Designing a minibinder against Sigma-70 region 2 from Asanoa

The target is Sigma-70 region 2 from Asanoa: MTRTLIHADPARTVMHGNRLHALVTRIAARDRAAFRTLYAFQAMRVWRDAIRLVPPLDARAVTRSTFVEIWHLAGHHLGHEVCETCAWITSVTARHVEARIRAADGEPAREDGHDQHTYCELVTLLGTGRATVRTAPGTFSRVGDLAA

The starting design is a helical minibinder of 74 residues: DLDEILLKYLEIIAEIVDKIEEKGGDGSAEEVFKNFGFTEHNSEVVRILIKRFEDTPMTPKEIKEFLEFLKEIL

Backbone model:
Amino acid sequence: MTRTLIHADPARTVMHGNRLHALVTRIAARDRAAFRTLYAFQAMRVWRDAIRLVPPLDARAVTRSTFVEIWHLAGHHLGHEVCETCAWITSVTARHVEARIRAADGEPAREDGHDQHTYCELVTLLGTGRATVRTAPGTFSRVGDLAA
Amino acid sequence: DLDEILLKYLEIIAEIVDKIEEKGGDGSAEEVFKNFGFTEHNSEVVRILIKRFEDTPMTPKEIKEFLEFLKEIL
């Protein structure tokens, strides 16, 4: 039994999938540190998958939209889908790529306002702008609204 | 600390781009990363990044554009 299947080690694949699943579980609980960790682990792959299919500006938009969707729909994925988390992220990426390709084919103009909102939301979630400038959403709905 | 991990990730990617540019833009991003000094500090993050570059081969131009995207976001 001198198998040389070390590269296709099933235990390594399961352990990687468990780590991503644990991050998504924390993201569903609105843990922004877990979101930043997932971004660091997966952004390169999401980017590579996008840049091979769409122009650079669209690849940036795809990558931003993918991670914003992951933030918002992590709980839905955990409750309703049996696929591995890596496969889910790949499918989210593919949907955003398709949307960009379809826009180029059938709708010559795409609204840039959605891309700006997605950009601002991602920067806020990553906390990289030092949060020195608020994007000015209704803050009472996000922080300790006493009526809630 | 996750903030330190994310900053380390960006630092490693920026170093790779700098090394590629030192070679006139022709260096393989994977080869440059493998020659990056691996340290034990935050070793799990560095090991994962090595694996990411091995699993996600990108051209020097793709890596450079990815870094510019990260700088825009981070």

Nothing here has been made or tested, so all structures and binding effects are predictions. The starting design has no reliable placement on the target. Every mutation is in the binder, and each mutant is built from and compared with the baseline, the best design so far.

Mutant 1. F53K in helix 3 and E62P, F66Q and L70A in helix 4 replace residues with no established target partners. How do they affect complex formation? Result: It is predicted to be disfavoured. The binder remains unplaced, so contacts offer no explanation, though losing nonpolar side chains and putting proline in a helix may weaken its fold.

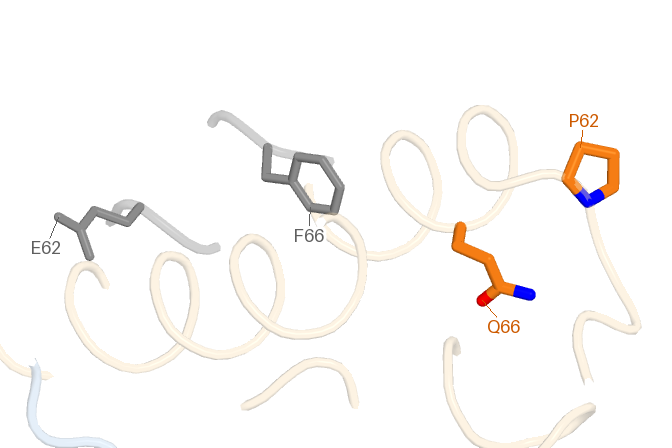
E62P and F66Q, with no target residue near enough to draw; close-ups show old side chains in gray, new ones in orange and target residues in blue. Each close-up shows one of several predicted models, with close polar atoms joined by dashes; the text counts only contacts that most of the models share.

Mutant 2. If we introduce D3Y in helix 1 and E62V in helix 4, replacing acids with no known target contacts, should the binder improve? Result: No, expect a decline. There is still no dependable pose to suggest why.

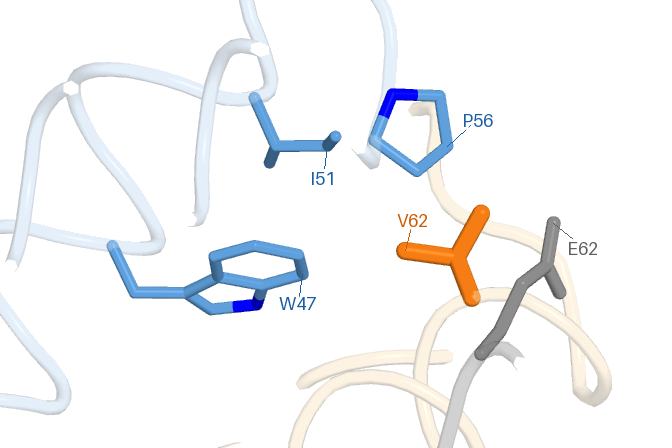
E62V with target Trp47, Ile51 and Pro56.

Mutant 3. R52V and D55E alter helix 3 residues that have no defined partners. Is this an upgrade or a downgrade? Result: A large predicted upgrade, and the new baseline. The binder now docks, with Val52 against target Met44 and Glu55 forming a salt bridge to target Arg45. Trading a positive charge for a nonpolar group and lengthening an acid plausibly suits this greasy, arginine-flanked patch, though the two effects cannot be separated.

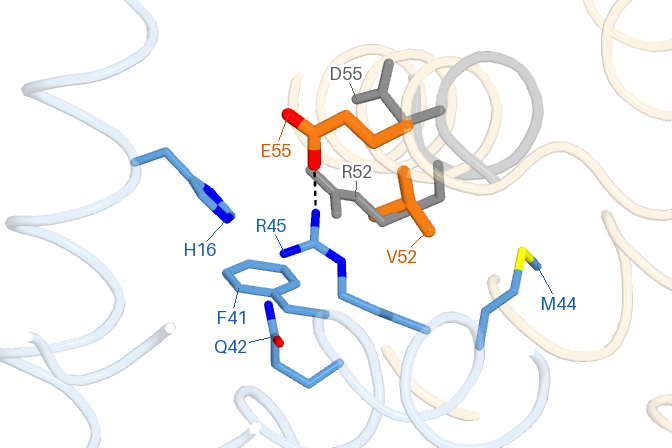
R52V and D55E with target Phe41, Met44 and Arg45.

Mutant 4. Binder loop residue Pro57 makes a backbone hydrogen bond to target Arg48, and Phe69 in helix 4 rests against target Trp47, Arg60, Thr63 and Arg64. With P57G and F69A, does binding drop? Result: Yes, it is predicted to drop steeply, and no clear pose survives. Alanine probably leaves the ring's space empty, while glycine may loosen the loop.

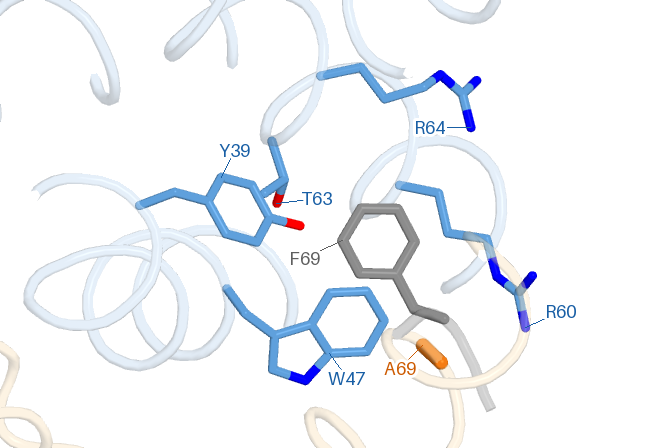
F69A with target Trp47, Arg60, Thr63 and Arg64.

Mutant 5. Do T56S, P57G, F69L and L74Q gain affinity? Binder Pro57 and Phe69 sit as before, loop residue Thr56 touches target Met44, Arg45 and Arg48, and terminal Leu74 meets target Thr128. Result: No, predicted affinity falls sharply, and docking becomes uncertain. Leucine may be a poor substitute for a flat ring, but P57G again confounds the comparison.

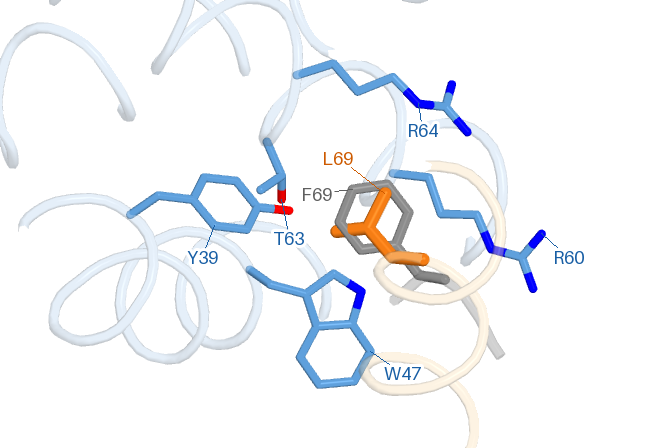
F69L with target Trp47, Arg60, Thr63 and Arg64.

Mutant 6. Binder Leu2, near the N-terminus, has no lasting target contact, and Glu68 in helix 4 grazes target Arg60. What do L2I and E68Q do to complex formation? Result: It is predicted to be strongly disfavoured. Ile2 only brushes target Arg26, Ala33 and Thr37, and Gln68 still grazes Arg60. Binder Leu6 leaves target Ala40, and binder Glu62 leaves target Trp47 and Ile51. Losing an acid near arginine may contribute, but these distant losses are unexplained.

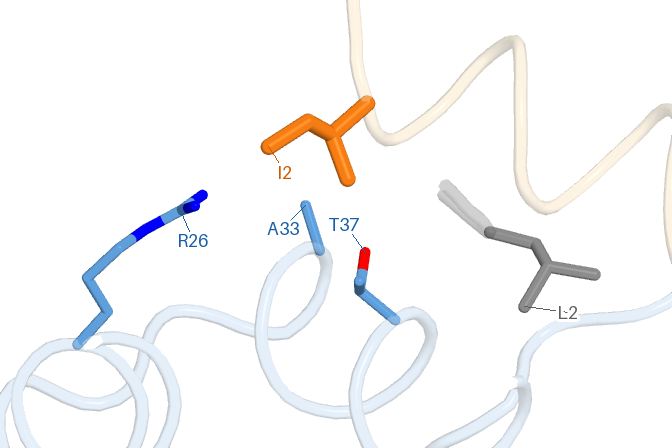
L2I with target Arg26, Ala33 and Thr37.

Mutant 7. Binder Ile48 in helix 3 lies against target Phe41, while Glu62 touches target Ile51 and makes a backbone hydrogen bond to target Trp47. Should I48E and E62Q improve the binder? Result: Yes, improvement is expected, and both join the baseline. Glu48 keeps the Phe41 contact, adding a hydrogen bond to target His16 and a salt bridge to target Arg45, while Gln62 preserves the old contacts. Charge pairing probably helps, although the pose also shifts, bringing binder Ile5, Phe33 and Glu44 onto the target as other contacts lapse.

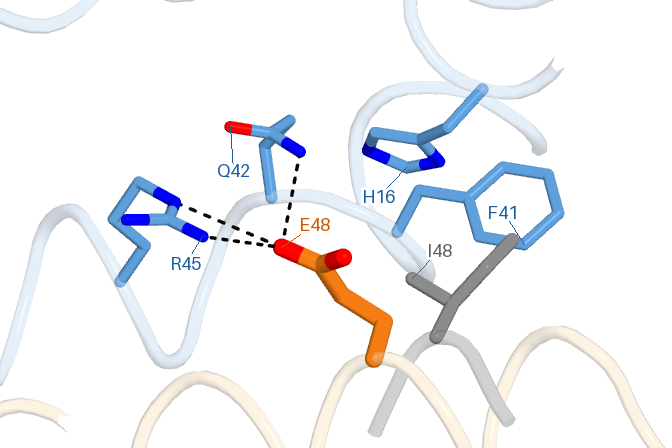
I48E with target His16, Phe41 and Arg45.

Mutant 8. In helix 3, binder Lys51 sits near the like-charged target Arg45, and Glu54 skims target His7. Are K51L and E54K an upgrade or a downgrade? Result: A large predicted downgrade. Leu51 just reaches target Arg12, Lys54 finds no stable partner, and helix 1 loses packing. Reversing the charge at 54 beside a positive surface may outweigh any relief at 51.

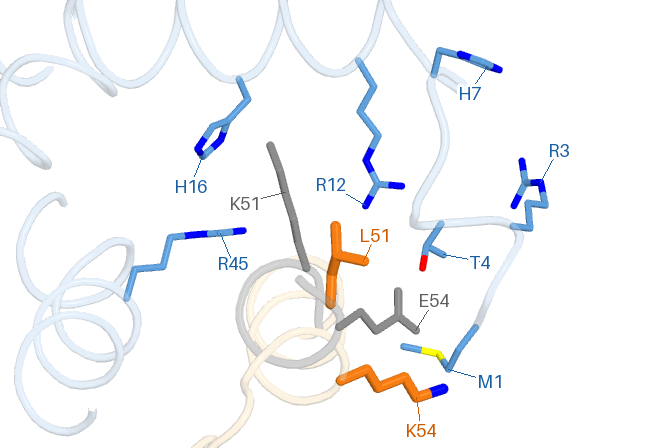
K51L and E54K with target His7, Arg12 and Arg45.

Mutant 9. With L7F, T56S, E65Q and L74Q, does binding drop? Binder Leu7 in helix 1 has no regular partner, Thr56 now touches target Arg48 and Arg52, Glu65 in helix 4 meets target Trp47 and Pro56, and Leu74 brushes target Leu126 and Thr128. Result: No, it is predicted to climb, and all four enter the baseline. Phe7 stays off the target, Ser56 keeps Arg48, Gln65 keeps both partners, and Gln74 settles against Thr128. Binder Leu6 gains target Tyr39, and binder Glu68 forms a salt bridge with target Arg60. Better overall seating may explain the gain. T56S and L74Q are tolerated here, which points to P57G or F69L in mutant 5.

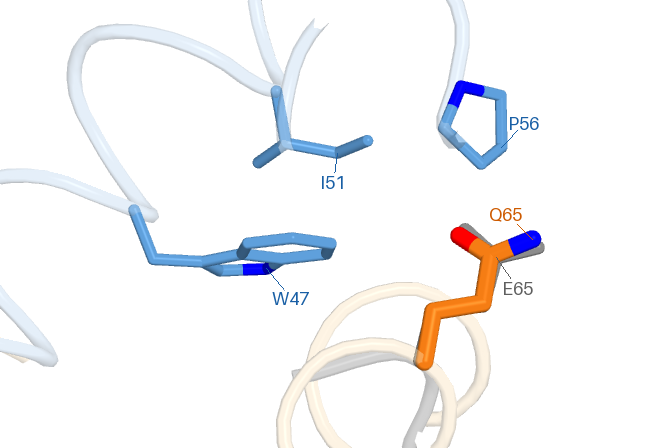
E65Q with target Trp47, Ile51 and Pro56.

Mutant 10. Do T39N, E44R, V52D and E68D gain affinity? Binder loop residue Thr39 is off the interface. Glu44 in helix 3 pairs with target Arg19 and touches target Phe41, Val52 nestles against target Met44, Arg45 and Arg48, and Glu68 pairs with target Arg60. Result: No, predicted affinity is much reduced, and the pose moves. Arg44 faces the like-charged Arg19, Asp52 bridges to Arg45 but gives up Met44, and the shorter Asp68 hardly reaches Arg60. New salt bridges apparently cannot offset these losses.

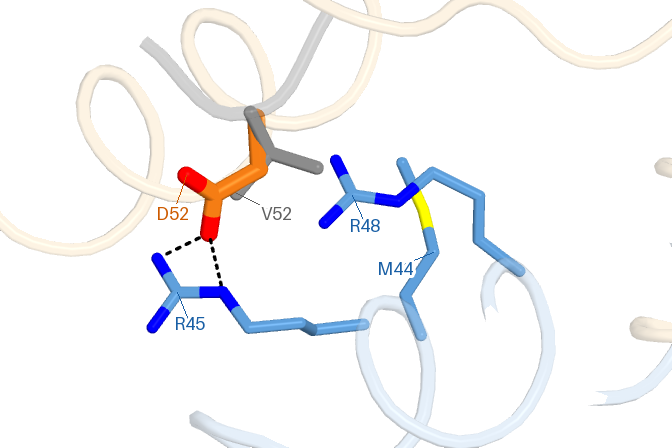
V52D with target Met44, Arg45 and Arg48.

Mutant 11. How do L49I, E55N, F69L and Q74E affect complex formation? Binder Leu49 in helix 3 touches target Met44, Glu55 pairs with target Arg45 and Arg48, Phe69 lies against target Trp47 and its neighbours, and Gln74 meets target Thr128. Result: It is predicted to be heavily disfavoured, leaving no reliable pose. Removing the acid at 55 and the ring at 69 are both likely costs.

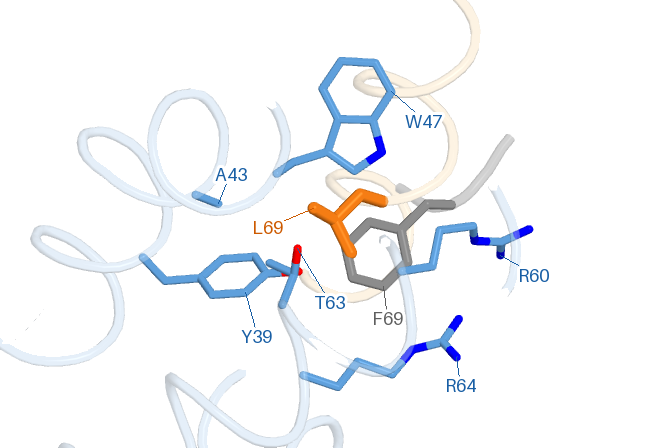
F69L with target Trp47, Arg60, Thr63 and Arg64.

Mutant 12. Should E48N, F66Y, F69Q and Q74N improve the binder? Binder Glu48 engages target Phe41 and Arg45, Phe66 covers target Ala43, Met44 and Trp47, and Phe69 and Gln74 sit as before. Result: No, expect a steep decline, with no settled placement. Adding polar groups to the nonpolar contact around Trp47 probably hurts, as may losing the charge at 48.

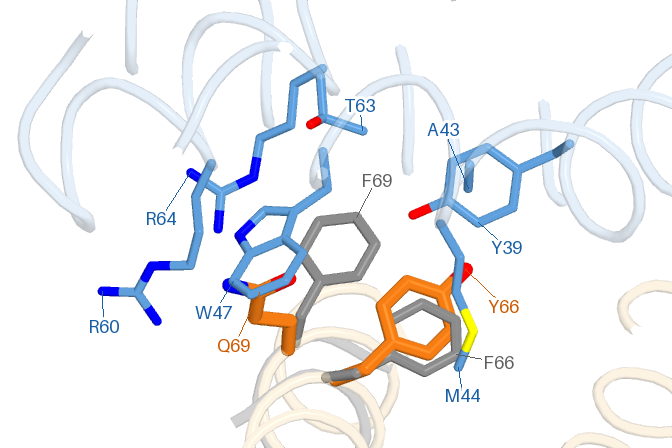
F69Q and F66Y with target Ala43, Met44, Trp47 and Arg64.

Mutant 13. Binder Ile73, ending helix 4, fits against target Arg64, Tyr119 and Leu122, and both it and Gln74 contact target Thr128. Are I73Y and Q74W an upgrade or a downgrade? Result: A major predicted downgrade. Tyr73 adds a hydrogen bond to Arg64 and reaches target Val123 and Leu126, while Trp74 keeps Thr128. Yet binder Ile5, Leu6 and Phe33 lose contacts, suggesting that extra bulk unseats other parts of the interface.

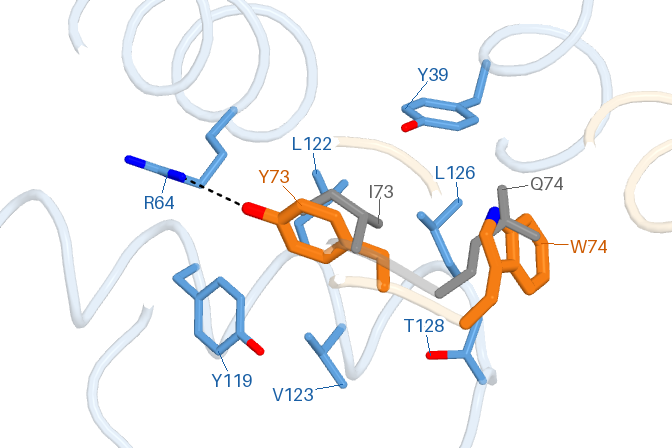
I73Y and Q74W with target Arg64, Tyr119, Leu122, Leu126 and Thr128.

Mutant 14. Binder Glu44 pairs with target Arg19, and Val52 sits against target Met44, Arg45 and Arg48. With E44K and V52E, does binding drop? Result: Yes, it is predicted to plunge, and the pose becomes unclear. As in mutant 10, repulsion at 44 and lost nonpolar packing at 52 are plausible causes, but neither is isolated.

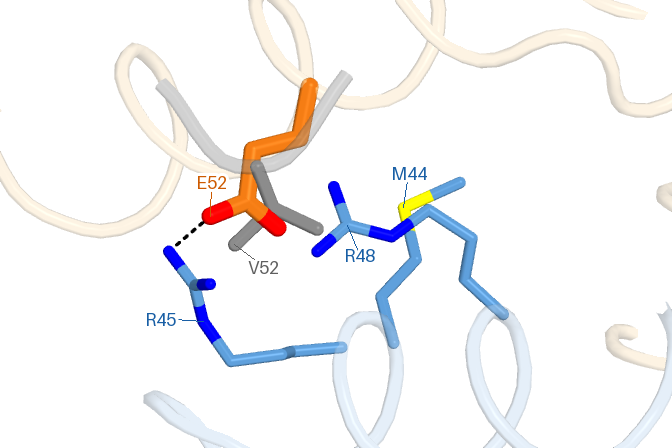
V52E with target Met44, Arg45 and Arg48.

Mutant 15. Neither binder Leu2 nor Lys71 in helix 4 touches the target consistently. Do L2Y and K71I gain affinity? Result: No, predicted affinity falls a long way. Tyr2 reaches target Thr37 and Ile71 remains unengaged, while binder Ile5 loses target Ala40 and binder Leu6 loses target Tyr39 and Leu126. As in mutant 6, a new contact at position 2 may come at the expense of helix 1.

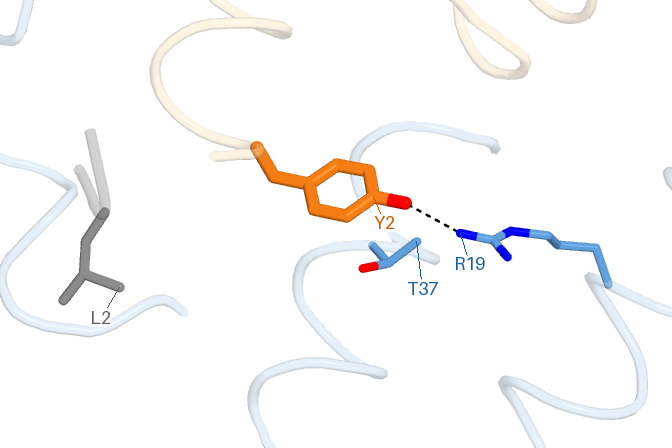
L2Y with target Arg19 and Thr37.

Mutant 16. What do L6A, K51T, M58H and K71A do to complex formation? Binder Leu6 touches target Arg36, Tyr39 and Leu126, Lys51 is near target Arg45, loop residue Met58 lies across target Met44, Trp47 and Arg48, and Lys71 is free. Result: It is predicted to be greatly disfavoured, with no trustworthy pose. Shortening Leu6 and replacing flexible Met58 with a polar ring probably remove useful packing.

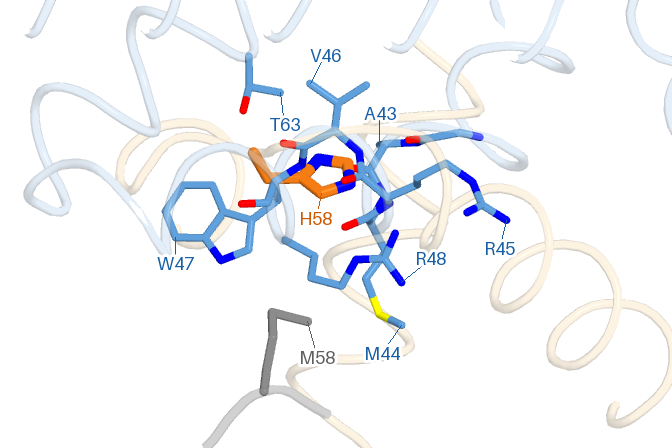
M58H with target Met44, Trp47 and Arg48.

Mutant 17. Binder Gln65 touches target Trp47 and Pro56, and Ile73 fits against target Arg64, Tyr119 and Leu122. Should Q65W and I73T improve the binder? Result: No, expect a large decline. Trp65 adds target Ile51, but Thr73 retains only Leu122, and contacts from binder Ile5, Leu6 and Gln74 are lost. Alongside mutant 13, this suggests that position 73 suits a medium-sized nonpolar residue.

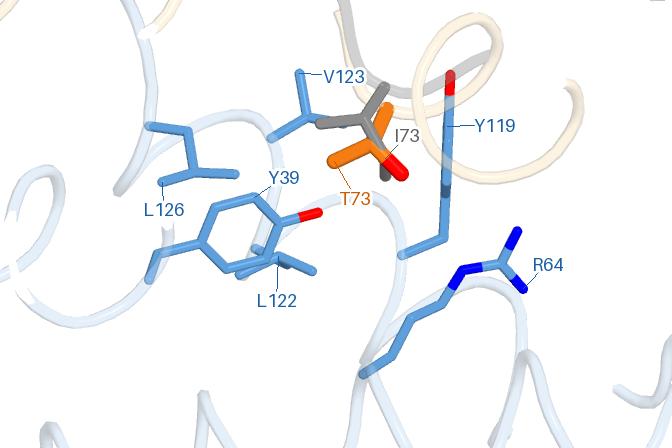
I73T with target Arg64, Tyr119 and Leu122.

The best design is mutant 9, carrying L7F, I48E, R52V, D55E, T56S, E62Q, E65Q and L74Q. It has a confidently modelled interface and is predicted to bind far better than the start: DLDEILFKYLEIIAEIVDKIEEKGGDGSAEEVFKNFGFTEHNSEVVRELIKVFEESPMTPKQIKQFLEFLKEIQ

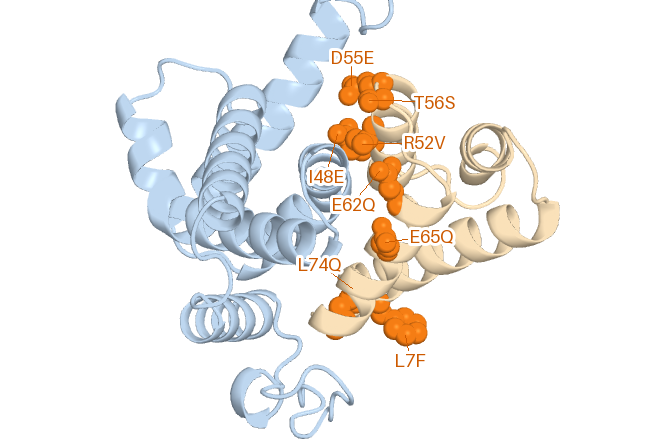
The final complex, with the target in pale blue, the binder in pale orange and side chains that differ from the start as orange spheres.

What does this target want? The predictions favour nonpolar packing bordered by acids, though grouped mutations leave each residue's share uncertain. Binder Leu49, Val52, Met58 and Phe66 cover target Met44, with the last two also meeting target Trp47. Binder position 69 appears to need an aromatic ring between target Trp47 and Arg64, and position 73 an isoleucine-sized group against target Tyr119 and Leu122. Binder Ile5 and Leu6 seat helix 1 around target Tyr39 and Ala40.

Around this core, the predictions favour glutamates: binder 44 for target Arg19, 48 for Arg45, 55 for Arg45 and Arg48, and 68 and 72 for Arg60, with 72 also reaching Arg64. Neutral glutamines serve at binder 62 and 65, beside target Trp47. The patterns to avoid are positive charge at binder 44, charge of either sign at 52, shortened or neutralized acids facing arginines, loss of the ring at 69, and bulky additions that gain local contacts while helix 1 loses its own.